The target is a DUF4406 domain-containing protein from Streptomyces.

Target sequence: MILVAGPYRSGTGDDPHKLEANVRAMNQTALVLFRAGHLPVTGEALALPLLETAGSTQPGDPLFHEIFHPVAEQLLTRCDAVLRIGGPSEGADQMVARARAQGKCVYTSLTDVPAAR

Starting nanobody, numbered sequentially along the chain: EVQVVESGGGLVQPGGSLRLSCAASGFTSSNIKMLTAWYRQAPGNQHERVAIIWFDGRTDYRDSVKGRFTISRDNAKNTGYLQMNSLKSEDTAVYYCATTLVNEGPDYSVNQYWGQGTQVTVSS

Computed backbone of the complex, before any changes:
């Protein structure tokens, strides 16, 4: 299972169009991994529906910290690897650092990820 | 804007050969990596992946075409090819090129583009 980690809020000013573009880039990356025989995941794919259900109205609100960060960390512990994509992001870099501390594989380029059997 | 253009379909007798081409153009970035896949759909059937060539040049084929079809890519021309030899009637379908473009520059993006489809008919 490969976690795709990239910018979500970083560099966006919380502009909804930029947030959507970041999610789209992660999902498009995940689709390539899936077609290569991997099980891709993103923290956003699990956490954002939970945030909406809990009544979160803005990125970075208290529910965001209560739900999003713990979901992303729990998800990482179940992954075999992390693929770091996109431009500057402190959150994505922290996720990579945690992955390395847990002995997980880290990829920094989608094109370097080998196809699964 | 990005364009994907297929060509090379047609009518052929059993045992014949065709070469499909999938030309991609309209890139605005020089740091693009390309993945090419060919799909086909016969009437009444679902789409099926026939062949794929990965970013590093490794290939994979559907079992029913292995040994008869060869996928390749010319990176200088941004064009993928499907060489189809020893064609059988069951190869009759509309063939679609799917091109995935990965920009790993500062404005990271992954986008997939489909051609319009080209008809391949294998008949006596």
């Amino acid at each position: 299972m490969i976690l795709v980690a990239g910018p979500y809020r970083s560099g966006t000013g919380d502009d909804p169009h930029k947030l959507e573009a970041n999610v789209r880039a992660m999902n498009q990356t995940a689709l390539v991994l899936f077609r290569a025989g991997h099980l891709p995941v993103t923290g956003e794919a699990l956490a954002l529906p939970l945030l909406e259900t809990a009544g979160s109205t803005q990125p970075g609100d208290p529910l965001f910290h209560e739900i999003f960060h713990p979901v992303a960390e729990q998800l990482l512990t179940r992954c075999d690897a992390v693929l770091r994509i996109g431009g500057p992001s402190e959150g994505a870099d922290q996720m990579v650092a945690r992955a390395r501390a847990q002995g997980k594989c880290v990829y920094t380029s989608l094109t370097d990820v080998p196809a699964a059997r | 804007e990005v364009q994907v253009v297929e060509s090379g379909g047609g009518l052929v007798q059993p045992g014949g050969s065709l070469r499909l081409s999938c030309a991609a153009s309209g890139f605005t970035s020089s740091n693009i990596k390309m993945l090419t896949a060919w799909y086909r759909q016969a009437p009444g059937n679902q789409h099926e992946r026939v062949a794929i060539i990965w970013f590093d040049g490794r290939t994979d084929y559907r079992d029913s075409v292995k040994g008869r079809f060869t996928i390749s890519r010319d990176n200088a021309k941004n064009t993928g090819y499907l060489q189809m030899n020893s064609l059988k009637s069951e190869d009759t379908a509309v063939y679609y090129c799917a091109t995935t473009l990965v920009n790993e520059g500062p404005d990271y993006s992954v986008n997939q583009y489909w051609g319009q489809g080209t008809q391949v008919t294998v008949s006596s």

All structures and binding effects described here are predictions from modelled interfaces, not measurements.

## Round 1: F55M and E104L

In the starting design, the first reference, binder Phe55 rests against target Val32 and Thr111, while Glu104 hydrogen-bonds to target Ser109 and the Leu110 backbone. With F55M and E104L, predicted binding is much weaker. The variant cannot be placed reliably; losing the aromatic ring, the hydrogen bonds or both may be responsible.

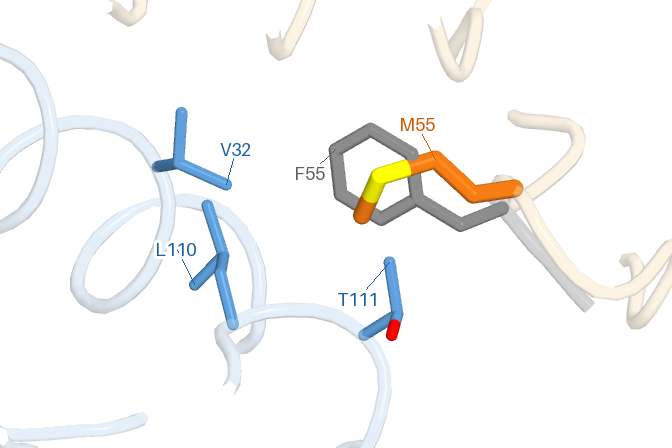
F55M near target Val32, Leu110 and Thr111, with the old side chain gray, the new one orange and target residues blue. Dashes in these pictures mark polar contacts in a single prediction; some don't hold up in repeat predictions, and the text doesn't count them.

## Round 2: R58K and V110D

R58K alters an arginine that grazes target Ala115, and V110D replaces a valine lying against target Gln28. The pair comes out far behind in the prediction. No dependable complex emerges, possibly because a carboxylate is costly to bury where valine sat.

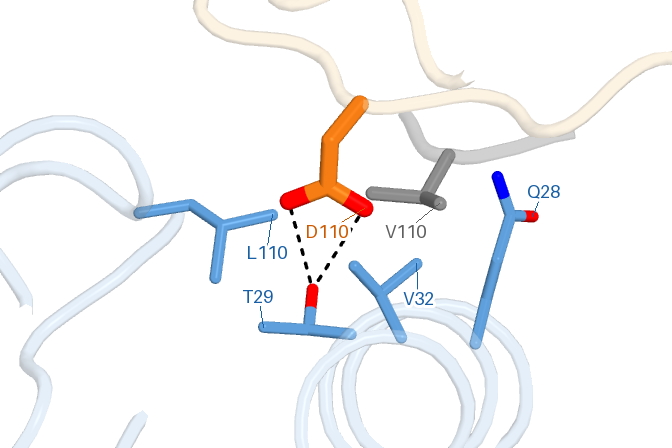
V110D beside target Gln28, Thr29, Val32 and Leu110.

## Round 3: Y108H and Q112W

Binder Tyr108 lies against target Ala25, Ile85 and Gly86 and hydrogen-bonds to Thr29, while binder Gln112 hydrogen-bonds to target Arg35. Y108H with Q112W is predicted to impair binding. The new arrangement is uncertain, but histidine may lack tyrosine's reach, or tryptophan may be too bulky.

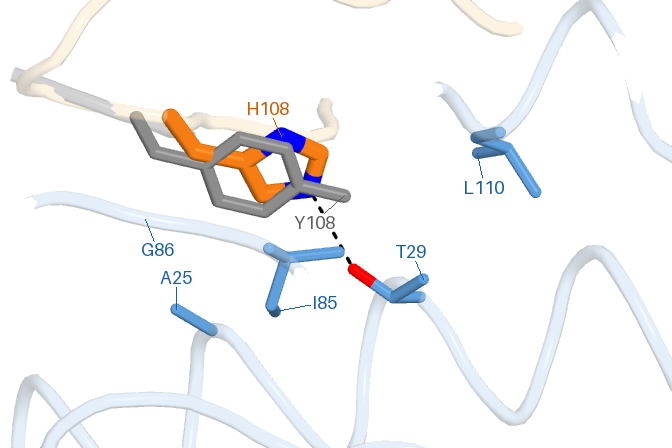
Y108H among target Ala25, Thr29, Ile85, Gly86 and Leu110.

## Round 4: P106T and N111T

Threonine replaces both Pro106, which has no lasting target contact, and Asn111, which brushes target Gln28. Computed binding is essentially unchanged, and neither substitution is kept. Neither threonine engages the target steadily, suggesting that these CDR3 side chains contribute little.

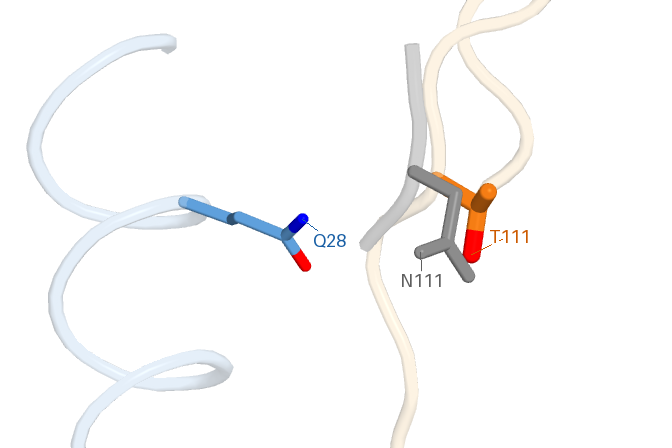
N111T near target Gln28.

## Round 5: L35T and V110H

L35T changes a CDR1 leucine that just reaches target Val32, and V110H puts a ring in place of the valine against target Gln28. Computed binding goes down sharply. Without a trustworthy model of the complex, crowding by histidine and loss of leucine's nonpolar bulk both remain possible causes.

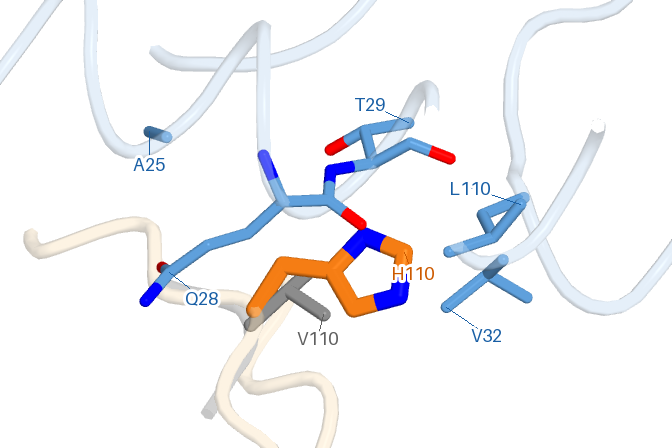
V110H laid onto the reference pose, with target Ala25, Gln28, Thr29, Val32 and Leu110.

## Round 6: D60E and Q112M

D60E lengthens a CDR2 residue with no steady partner, and Q112M replaces the amide bonded to target Arg35. The variant comes out level in the prediction, so the reference stays. Glu60 skims target Ala115 and Ala116, and Met112 lies along Arg35, where packing may compensate for the lost hydrogen bond.

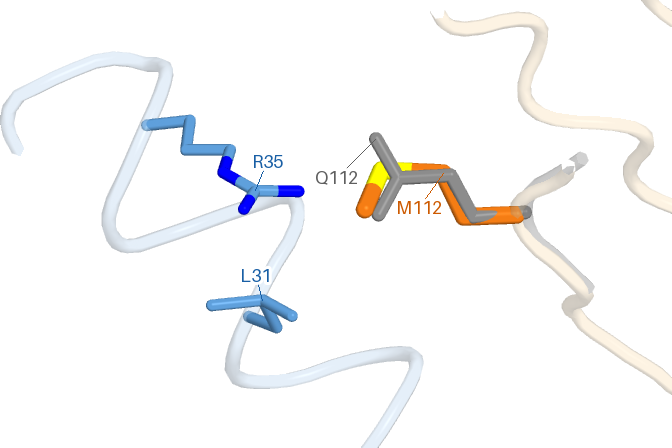
Q112M beside target Leu31 and Arg35.

## Round 7: Y108W and V110T

Y108W enlarges the ring that meets target Ala25, Thr29, Ile85 and Gly86, while V110T brings a hydroxyl to the position against target Gln28. Predicted binding is weaker. Both new residues hydrogen-bond to Thr29, Trp108 exchanges target Ala25 for Leu110, and binder Pro106 gains a backbone hydrogen bond with target Gly87. These contacts do not explain the decline.

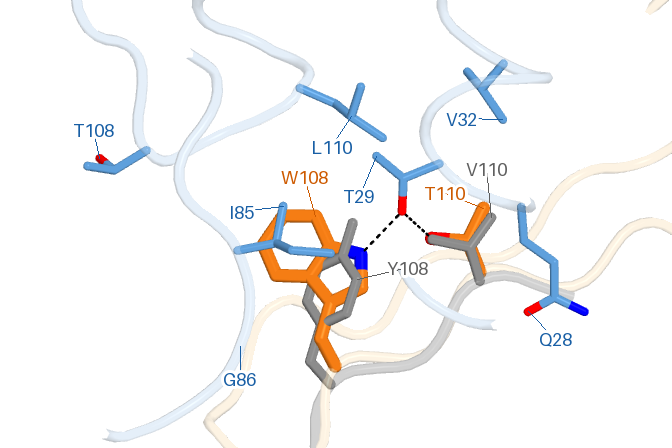
Y108W and V110T with target Gln28, Thr29, Ile85, Gly86 and Leu110.

## Round 8: R58N and V110A

R58N and V110A shorten the side chains next to target Ala115 and Gln28, respectively. Predicted binding stays about the same, and the pair is not carried forward. Asn58 has no stable contact, while Ala110 still reaches Gln28. Other contacts shift, with binder Trp54 leaving target Arg35 and meeting Val32. A small side chain appears tolerable at binder position 110.

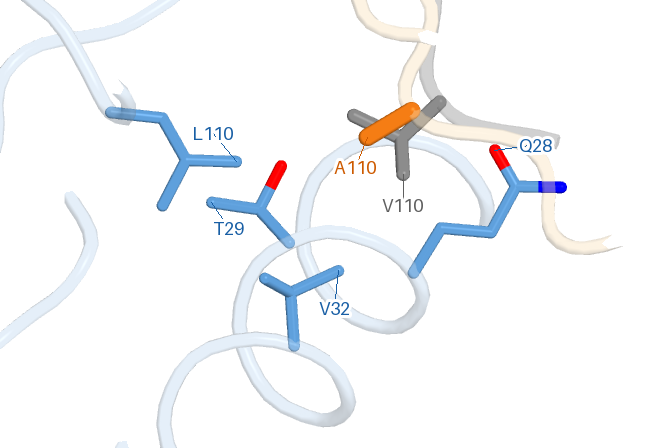
V110A beside target Gln28, Thr29, Val32 and Leu110.

## Round 9: V102P and P106E

Binder Val102 contacts target Leu110, whereas Pro106 has no regular partner. Together, V102P and P106E are predicted to impair binding severely. No reliable binding geometry is found. Since proline restricts the backbone, adding one and removing another may reshape CDR3.

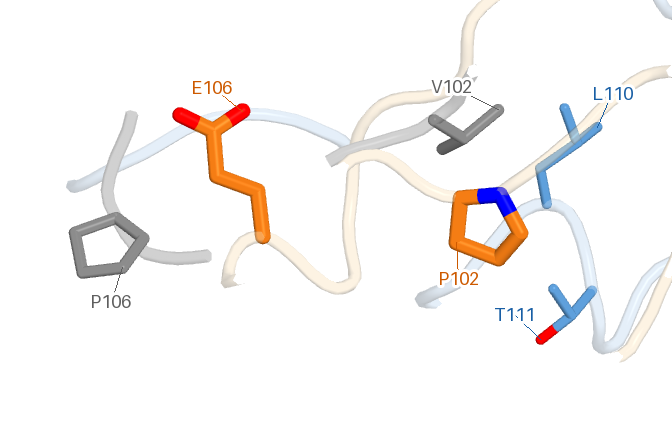
V102P and P106E with target Leu110 and Thr111.

## Round 10: F55N and V110M

F55N puts a small amide in place of the ring against target Val32 and Thr111, and V110M lengthens the residue on target Gln28. This variant falls far behind in the prediction. Its placement is unresolved; lost hydrophobic surface and crowding by methionine are both plausible causes.

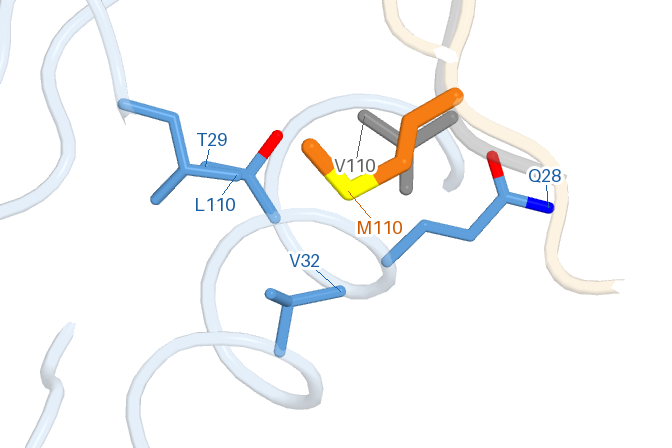
V110M beside target Gln28, Thr29, Val32 and Leu110.

## Round 11: F55Q and V110Q

Glutamine now replaces both Phe55, on target Val32 and Thr111, and Val110, on target Gln28. Computed binding drops steeply, and the model settles on no convincing complex. Flexible polar chains may be poor substitutes for these nonpolar groups, though their separate effects are unknown.

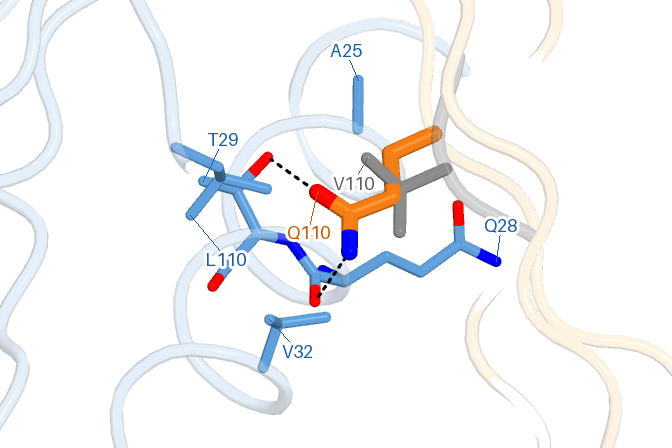
V110Q among target Ala25, Gln28, Thr29, Val32 and Leu110.

## Round 12: R58K and V102L

R58K retains the positive charge near target Ala115, and V102L extends the side chain on target Leu110. The pair is predicted to improve binding and becomes the reference. Lys58 makes no lasting contact, Leu102 stays on Leu110, and binder Phe55 shifts from target Val32 to Leu110. A snugger hydrophobic cluster is a likely reason. The presence of R58K here also points to V110D as the liability in round 2.

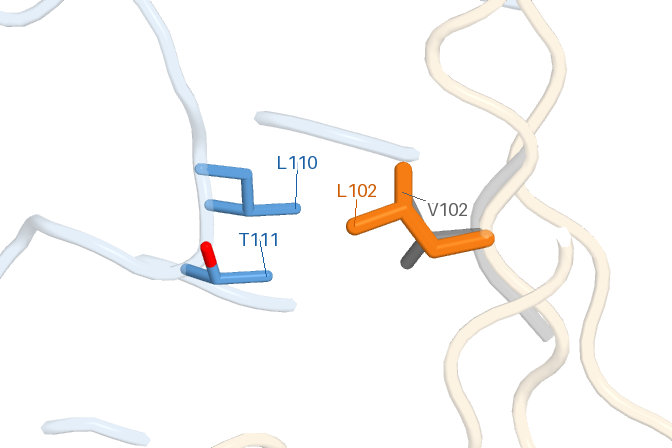
V102L beside target Leu110 and Thr111.

## Round 13: D60N and Q112E

D60N neutralizes a residue with no steady contact, and Q112E gives a negative charge to the hydrogen-bond partner of target Arg35. Computed binding goes up, and both substitutions enter the reference. Glu112 forms a salt bridge with Arg35, Asn60 settles against target Arg117, and binder Trp54 gains contact with target Ala115. Charge pairing plausibly helps, although neither substitution is tested alone.

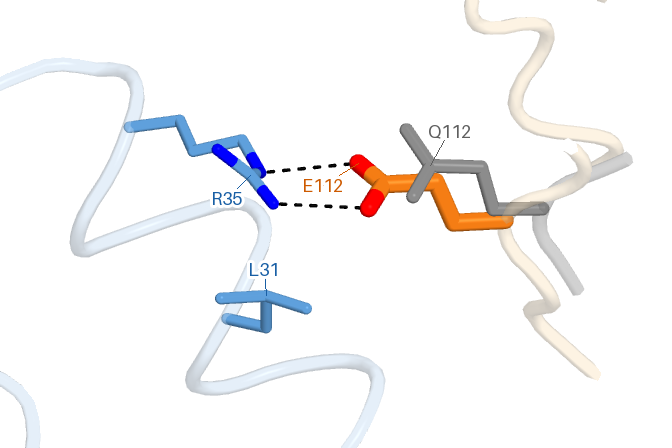
Q112E beside target Leu31 and Arg35.

## Round 14: L102F and Y108G

L102F makes the residue on target Leu110 aromatic, while Y108G removes the side chain spanning target Ala25, Thr29, Ile85 and Gly86. Predicted binding is far weaker. Phe102 touches target Leu110 and Thr111, but Gly108 holds no steady contact, and binder Glu104 loses target Ser109. Removing the tyrosine probably both empties its site and loosens the loop.

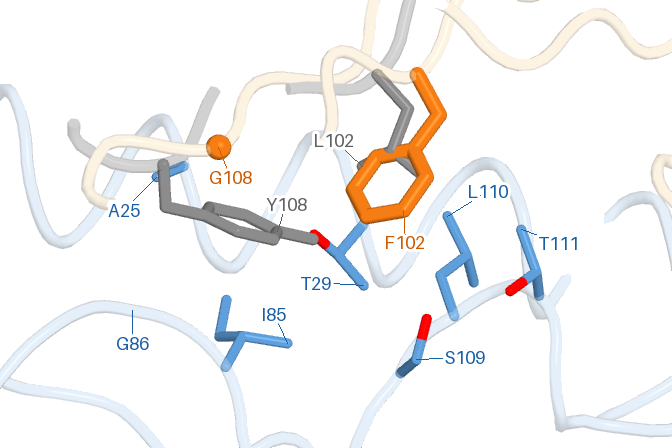
Y108G and L102F with target Ala25, Thr29, Ile85, Gly86, Leu110 and Thr111.

## Round 15: L35V and T100I

Binder Leu35 and Thr100 each make only glancing contact with target Val32. With L35V and T100I, the design comes out ahead in the prediction and becomes the reference. Val35 has no steady contact, while Ile100 sits against Val32. Isoleucine likely suits this nonpolar partner better than threonine does, and the smaller Val35 may give it room.

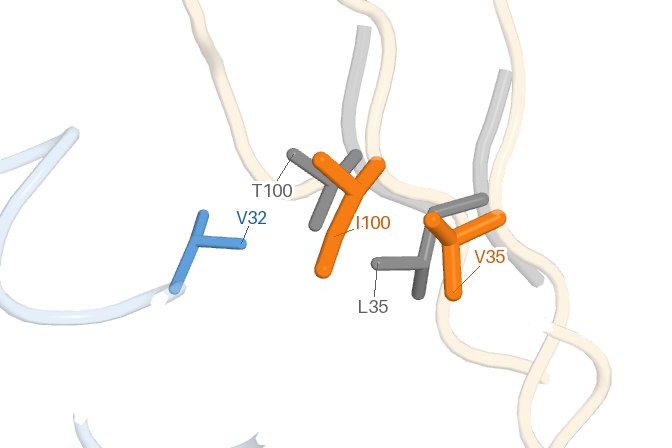
T100I and L35V near target Val32.

## Round 16: V110H and N111S

V110H replaces the valine now touching target Gln28 and Thr29, and N111S shortens a residue that grazes Gln28. Computed binding goes down by a wide margin. His110 meets target Gln28, Val32 and Leu110, while Ser111 has no regular partner. Framework Tyr39 switches its hydrogen bond to the backbone of target Arg35, and binder Arg49 loses its own bond there. The larger ring may be nudging the nanobody out of position.

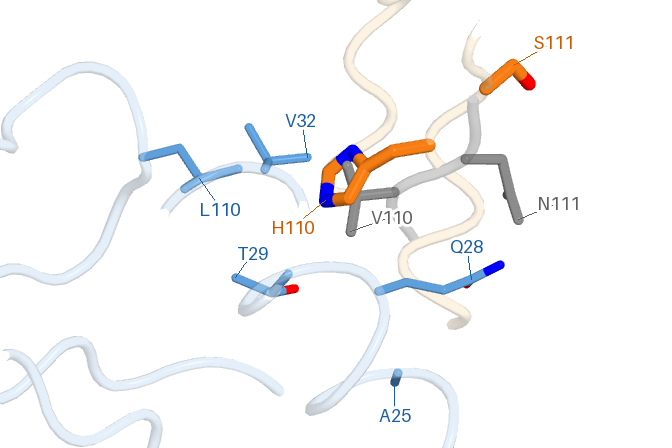
V110H and N111S with target Ala25, Gln28, Thr29, Val32 and Leu110.

## The resulting design

The best design is the reference from round 15, carrying L35V, R58K, D60N, T100I, V102L and Q112E. Its predicted binding is much stronger than that of the start, and its interface is modelled with confidence.

Final sequence: EVQVVESGGGLVQPGGSLRLSCAASGFTSSNIKMVTAWYRQAPGNQHERVAIIWFDGKTNYRDSVKGRFTISRDNAKNTGYLQMNSLKSEDTAVYYCATILLNEGPDYSVNEYWGQGTQVTVSS

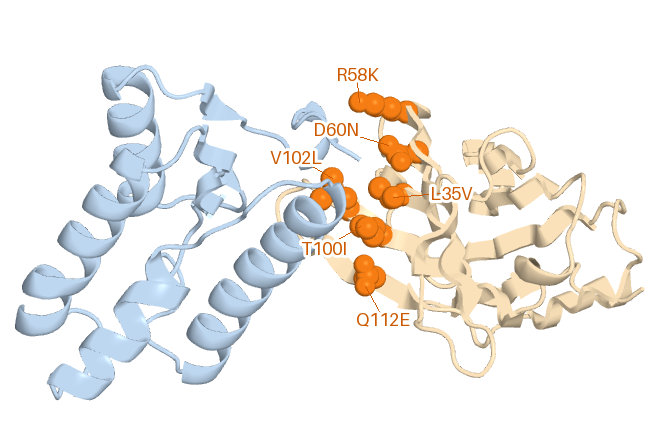
The final complex, with the target pale blue, the binder pale orange and side chains that differ from the start as orange spheres.

## What the target wants

The predictions favor nonpolar side chains over target Val32, Leu110 and Thr111, supplied by binder Ile100, Leu102 and Phe55. They also favor tyrosine at binder position 108, which combines packing against target Ala25, Ile85 and Gly86 with a hydrogen bond to Thr29. Binder Glu104 adds hydrogen bonds to target Ser109 and the Leu110 backbone.

Around target Arg35 and Arg117, the favored binder offers an acidic Glu112 for a salt bridge, a neutral Asn60, the broad ring of Trp54, and framework hydrogen bonds from Tyr39 and Arg49. Binder position 110, facing target Gln28 and Thr29, appears to need a small nonpolar residue such as valine or alanine.

Because every substitution comes paired with another, these preferences are inferences. Within that limit, the predictions argue against binders with a large or charged residue at 110, a nonaromatic residue at 55, a replacement for Tyr108, or a proline moved from 106 to 102.